Researcher: What surface does this nanobody cover?

Modeller: A largely hydrophobic patch of strands and loops on the PRC barrel domain of Synechococcus ribosome maturation factor RimM. All structures and binding effects here are predictions, and experiments might show otherwise.

Researcher: The target sequence is DGEFHVRDLQGLSVRLDTESDPIGVVVDLHHGGNDLLEIELKADGRRCLVPFVDAIVPQVELEEGWLLITPPKGL

The starting nanobody, numbered sequentially like the target, is EVQLVESGGGLVQPGGSLRLSCAASGFDGFYVLGIGWVRRAPGKGEELVAYLLTLDGETWYADSVKGRFTISADISKNTAYLQMNSLRVEDTAVYYCARYGIDLERGELGSYWGQGTLVTVSS

Here is the predicted structure of the unmutated complex.
Amino acid sequence: DGEFHVRDLQGLSVRLDTESDPIGVVVDLHHGGNDLLEIELKADGRRCLVPFVDAIVPQVELEEGWLLITPPKGL
Amino acid sequence: EVQLVESGGGLVQPGGSLRLSCAASGFDGFYVLGIGWVRRAPGKGEELVAYLLTLDGETWYADSVKGRFTISADISKNTAYLQMNSLRVEDTAVYYCARYGIDLERGELGSYWGQGTLVTVSS
């Protein structure tokens, strides 16, 4: 959202579950209507674009160095 | 098998329009978070042009195309589109469609890409 600068987010670990190991790292933020996170995946080094909205990214832990990405509820 | 097939590219004069299509199939078990159009011009890297958030239909556009390009999707046809108006020489590129999401079976983020369609804007 409007509270985060790209350099606050770059380097954060990406988790799909708060109890699981990270699956990637944030490498960039694309500003626009909604911001988009660009994530480099640990498994193969490929890039994935994820909408930076509360429904998809419900938790950002800057001090601990990670954020959570999860499918919207109802999946 | 996942397939993404782009079409609609071609040669067009500056100021003209083109509509790109991207038909998708074989996405069982993959939760699509977003649909993107990415272009690669000669001698340049990849540029995200447009992105459609599938959850609520909100869109993102690069500043270079804002107001001229429109991304949309027809869920019933599993097809995404990029309407390109007021085309300029600098829009010349190979355009790729992409689907970004979560592989539900493996619990991983991922993306799938088509082979690309060439758009040439020249007088």

Is Y100I, in CDR3, an improvement?

Modeller: No, it's a predicted step backward. Y100 rests against target C48 and L49, whereas the mutant has no reliable placement. Isoleucine may be a poor substitute for the broad ring.

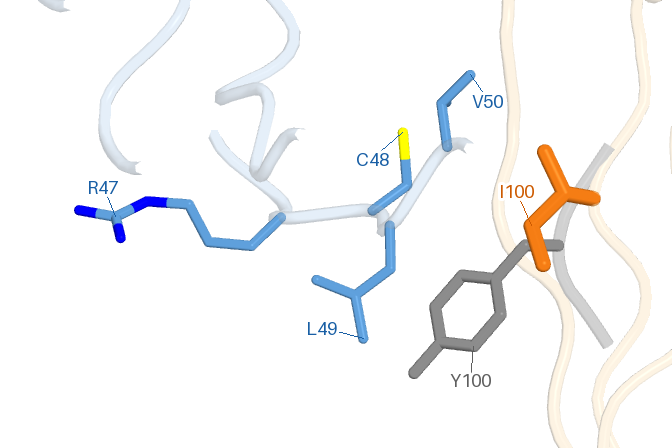
Y100I, old side chain gray and new orange, with target R47, C48, L49 and V50 in blue. In every panel, a dashed line is a polar contact in that particular model; the discussion ignores those that don't recur across predictions.

Researcher: Does L33Q in CDR1, with G101K in CDR3, gain binding?

Modeller: No, it loses predicted binding. L33 contacts target V50 and I56, and G101 grazes target C48; the mutant's pose is uncertain. A polar group in that greasy spot or lysine's bulk could be responsible.

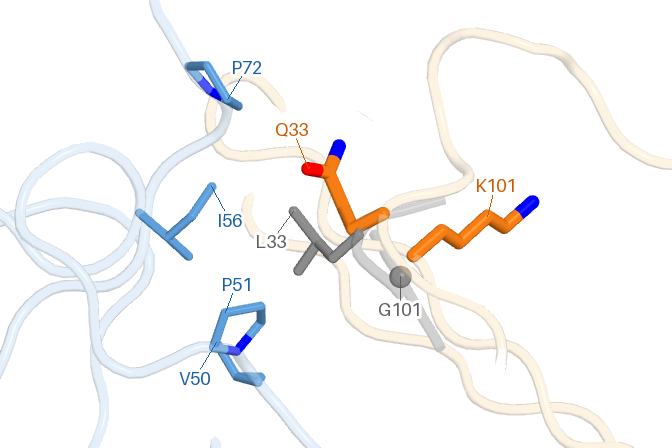
L33Q and G101K, overlaid on the earlier pose, with target V50, P51, I56 and P72.

Researcher: Would L53W, in CDR2, hold the target more firmly?

Modeller: No, less firmly, by prediction. Tryptophan keeps leucine's contact with target P51 and adds N34 and V53, but binder L55 loses target P72. The larger ring may displace its own loop.

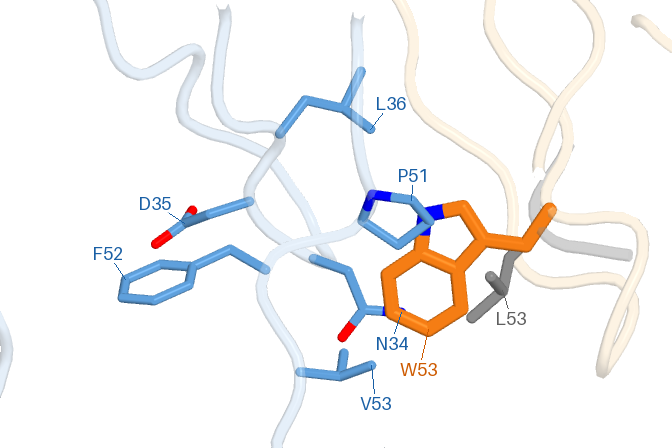
L53W with target N34, P51 and V53.

Researcher: Which way does binding move with Y31M in CDR1 and L109F in CDR3?

Modeller: Sharply downward in the predictions, with no dependable pose. Y31 lies against target P72 and L75, while L109 nestles among target L16, I23, I39, L41, V50 and I69. Either replacement could spoil a hydrophobic fit.

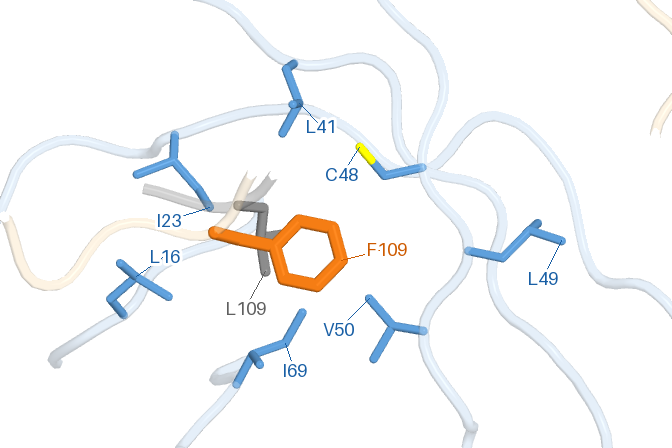
L109F with target L16, I23, L41, V50 and I69.

Researcher: Does L109F enhance binding alongside E58G in CDR2?

Modeller: No, it greatly reduces predicted binding, again without a trustworthy pose. Glycine cannot make E58's side-chain hydrogen bond to target N34. The shared L109F suggests an overfilled pocket, though neither mutant isolates it.

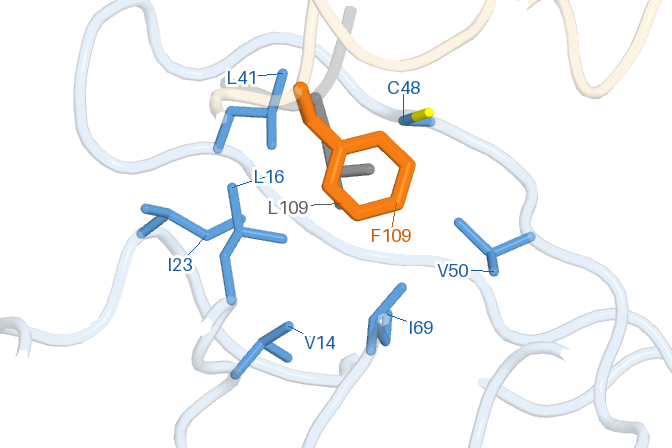
L109F with target V14, L16, I23, L41 and I69.

Researcher: Is Y100L with G101M, both in CDR3, worth pursuing?

Modeller: No, it's expected to bind far worse, and its placement is unclear. The ring against target C48 and L49 disappears while the neighbouring glycine gains bulk, and their effects can't be separated.

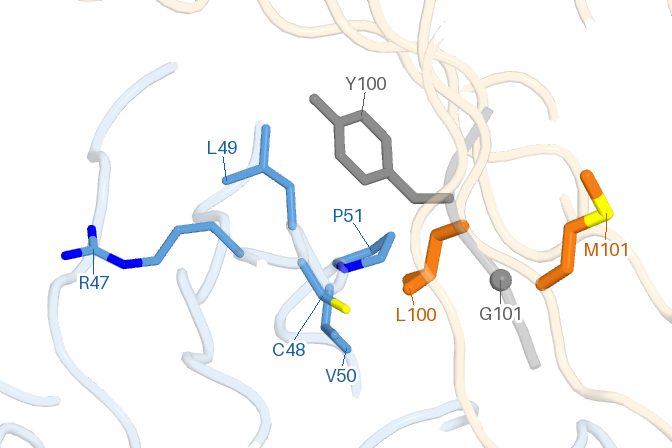
Y100L and G101M with target C48, L49 and V50.

Researcher: Does E108D, in CDR3, improve on the starting design?

Modeller: No, it's predicted to be on par. Glutamate brushes target L16; aspartate brushes L16, I23 and A43. Shortening a peripheral side chain while keeping its charge apparently matters little.

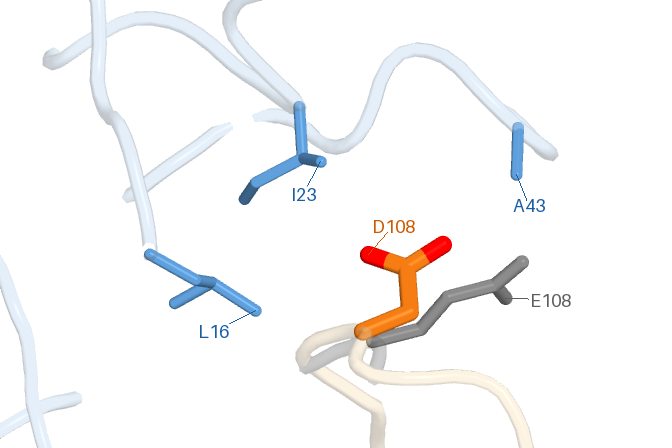
E108D with target L16, I23 and A43.

Researcher: Should G107R, in CDR3, count as a gain?

Modeller: Yes, it gains predicted binding and becomes the best design so far. Glycine only skims target L16, whereas arginine reaches target D17. That salt bridge plausibly supplies the benefit.

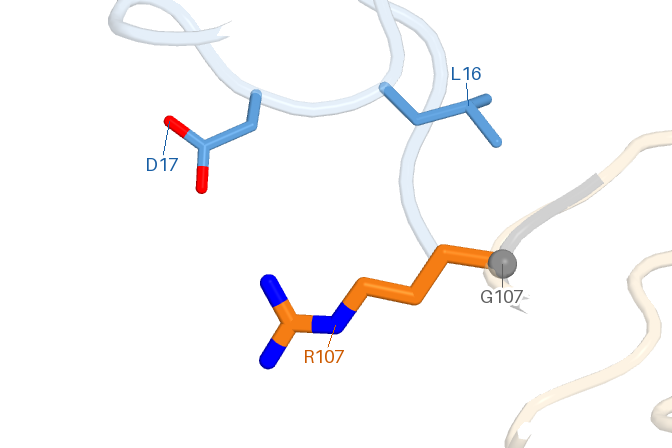
G107R with target L16 and D17.

Researcher: Would adding Y51F, in CDR2, tighten the hold?

Modeller: No, the modelled hold loosens. Phenylalanine still meets target L36, L49 and P51, but lacks the hydroxyl that hydrogen-bonds to L49's backbone. That bond therefore seems valuable.

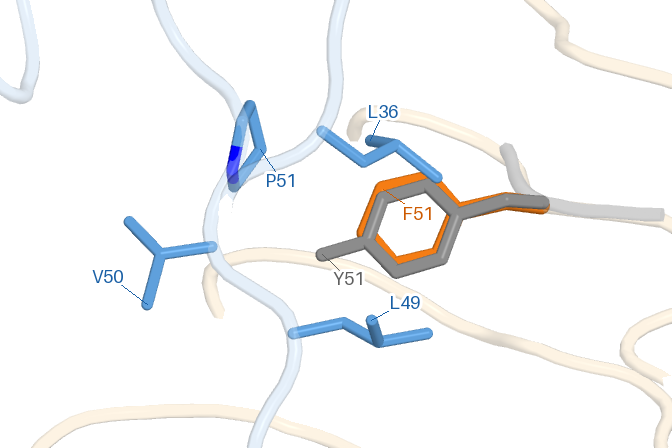
Y51F with target L36, L49 and P51.

Researcher: Where does L104F, in CDR3, take binding?

Modeller: Downward, by prediction. Leucine scarcely reaches target P71, while phenylalanine presses against P71 and L75. The added contact doesn't explain the loss.

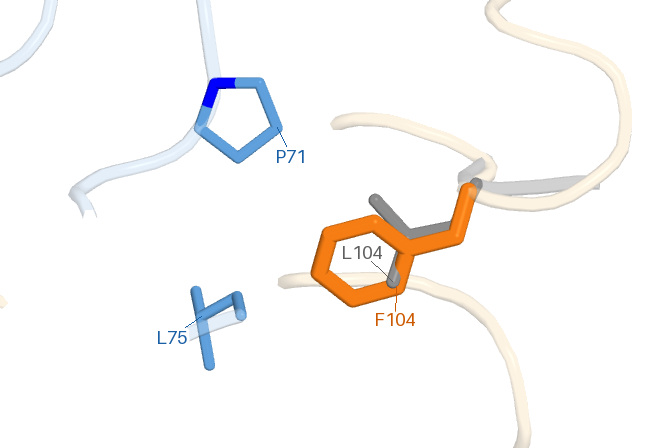
L104F with target P71 and L75.

Researcher: Does Y100E enhance binding?

Modeller: No, computed binding falls steeply. Glutamate still contacts target C48 and L49, but putting a charge against these nonpolar residues probably carries a heavy cost for shedding water.

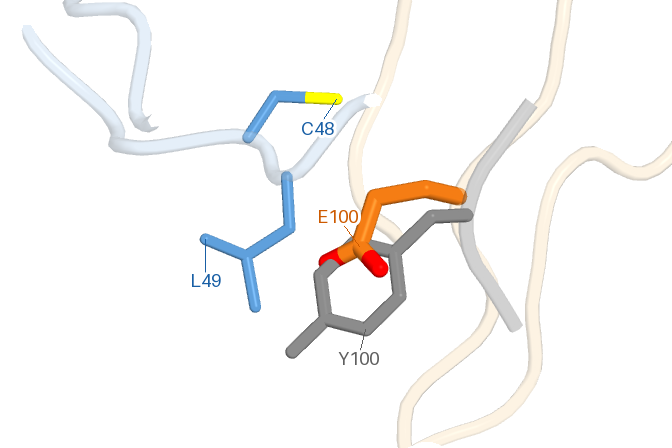
Y100E with target C48 and L49.

Researcher: Is Y51I worth taking further?

Modeller: No, it's predicted to bind worse. Isoleucine keeps target L36 and L49 but loses P51 and the backbone hydrogen bond. Binder W60 also loses target G32, and new contacts from binder L53 and L55 apparently don't compensate.

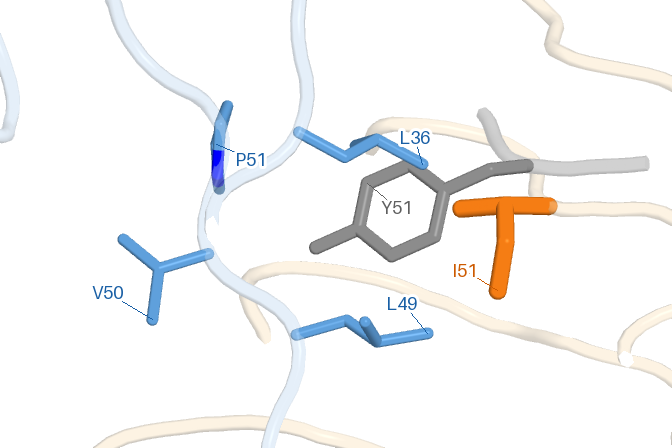
Y51I with target L36, L49 and P51.

Researcher: Is L53H with E58G, both in CDR2, an improvement over the best design so far?

Modeller: Yes, a predicted improvement, and both join G107R. Position 53 keeps target P51 and trades V53 for N34, a polar partner that may suit histidine. Position 58 largely lets go of N34, while binder T59's backbone gains a hydrogen bond to it. Neither edit can be credited alone.

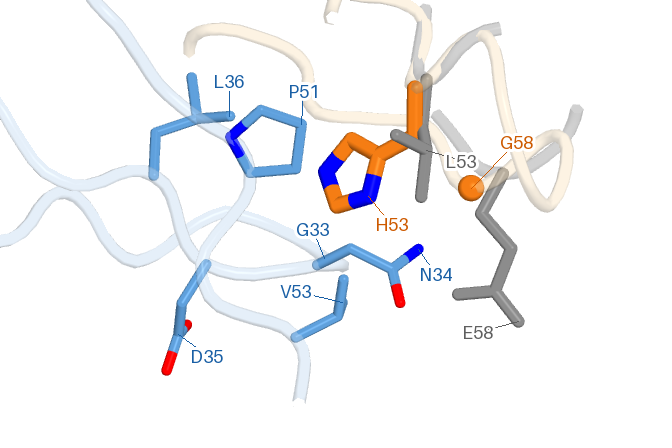
L53H and E58G with target N34, P51 and V53.

Researcher: Does R107Y gain binding?

Modeller: No, it's neutral in the predictions, so arginine stays. Here R107 only grazes target L16 and I23, suggesting its salt bridge isn't constant. Tyrosine leans on L16 and hydrogen-bonds to its backbone, perhaps an equivalent grip.

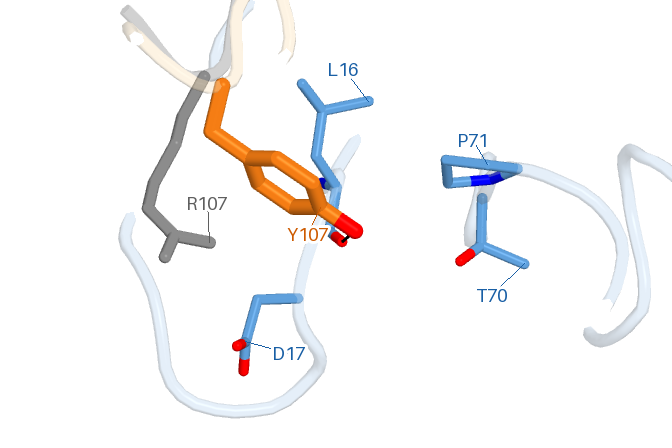
R107Y with target L16 and D17.

Researcher: Would L55I in CDR2, with G110K in CDR3, hold more firmly?

Modeller: No, about as firmly as before, by prediction, so neither is kept. Isoleucine retains target P72 and adds I56. G110 lightly touches target L41 and C48, and lysine just C48. The interface seems little altered.

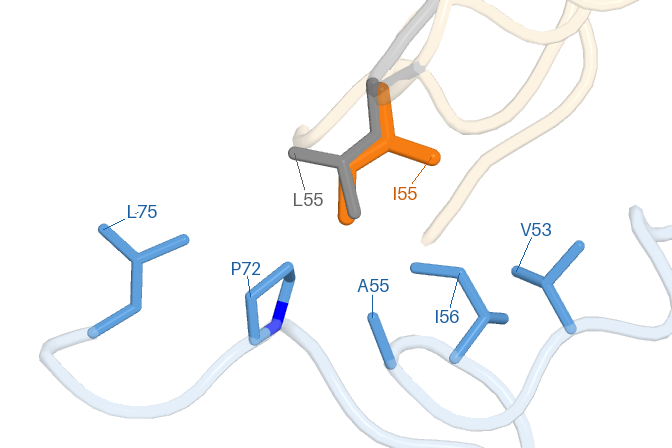
L55I with target I56 and P72.

Researcher: Which direction does binding move with G101V?

Modeller: Upward in the predictions, and the edit is kept. Glycine has no persistent contact here, and valine merely brushes target C48. Binder Y31 gains target I56, while binder L109 loses target V50. These contacts don't readily explain the gain; valine might stiffen CDR3.

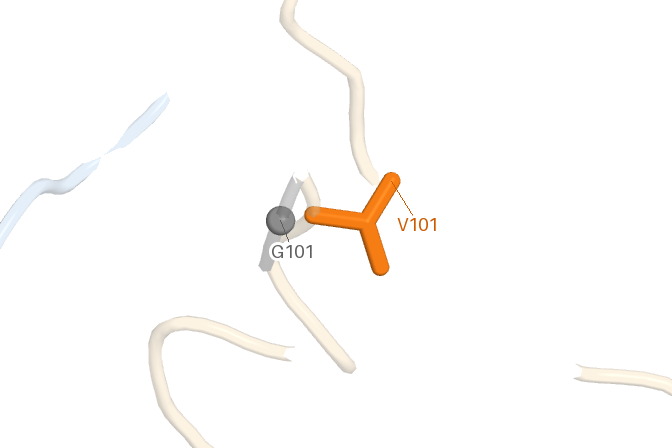
G101V, with no target residue near enough to draw.

Researcher: Do L104P and R107P, in CDR3, enhance binding?

Modeller: No, they reduce predicted binding. Position 104 loses its faint touch on target P71, and position 107 swaps the salt bridge with target D17 for contact with L16. Binder Y31 and L33 lose target I56 and P51, respectively. The lost charge or proline's backbone constraints could contribute.

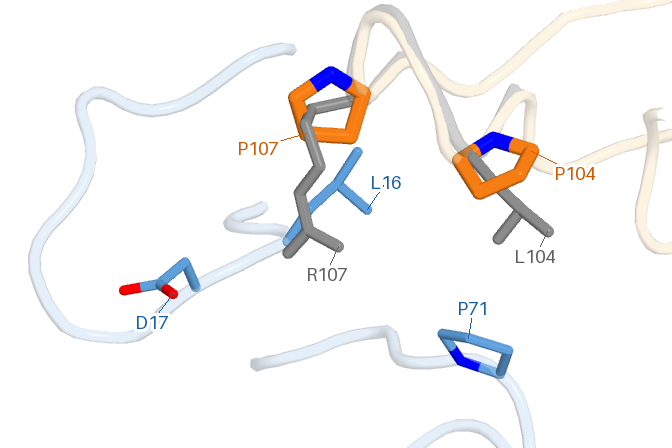
L104P and R107P with target L16, D17 and P71.

Researcher: Which design is best overall?

Modeller: The one carrying L53H, E58G, G101V and G107R. It is predicted to bind far better than the start, with a confidently modelled interface. Its sequence is EVQLVESGGGLVQPGGSLRLSCAASGFDGFYVLGIGWVRRAPGKGEELVAYLHTLDGGTWYADSVKGRFTISADISKNTAYLQMNSLRVEDTAVYYCARYVIDLERRELGSYWGQGTLVTVSS

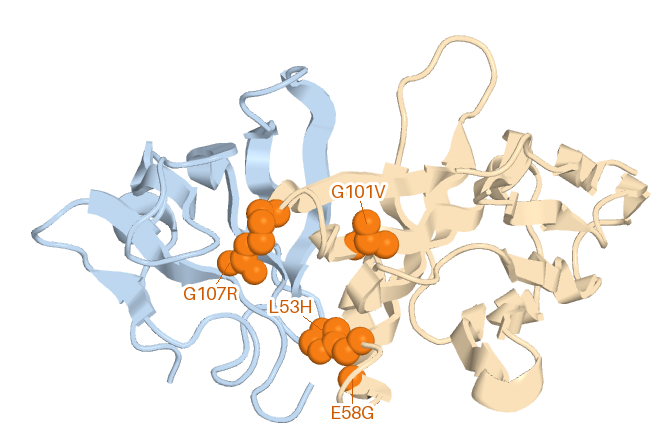
The final complex, target pale blue and binder pale orange, with side chains changed by L53H, E58G, G101V and G107R as orange spheres.

Researcher: What does this target want from a binder?

Modeller: The predictions favor a closely fitted hydrophobic core. That means leucine at binder 109 in the pocket around target I39 and L41, tyrosine at 100 over target C48 and L49, and tyrosine at 51 with its hydroxyl on target L49's backbone. Binder Y31, L33, L55 and I102 offer aromatic or aliphatic surfaces around target I56, P71 and P72, while binder W60 covers target L36 and bonds to H31's backbone.

Around that core, they favor histidine at binder 53 together with glycine at 58 near target N34, arginine or tyrosine at 107 beside target L16 and D17, and valine at 101.

They disfavor replacing the tyrosines at 51 and 100, large aromatics at 53, 104 and probably 109, and the proline pair in CDR3. Extra contact alone doesn't ensure stronger predicted binding.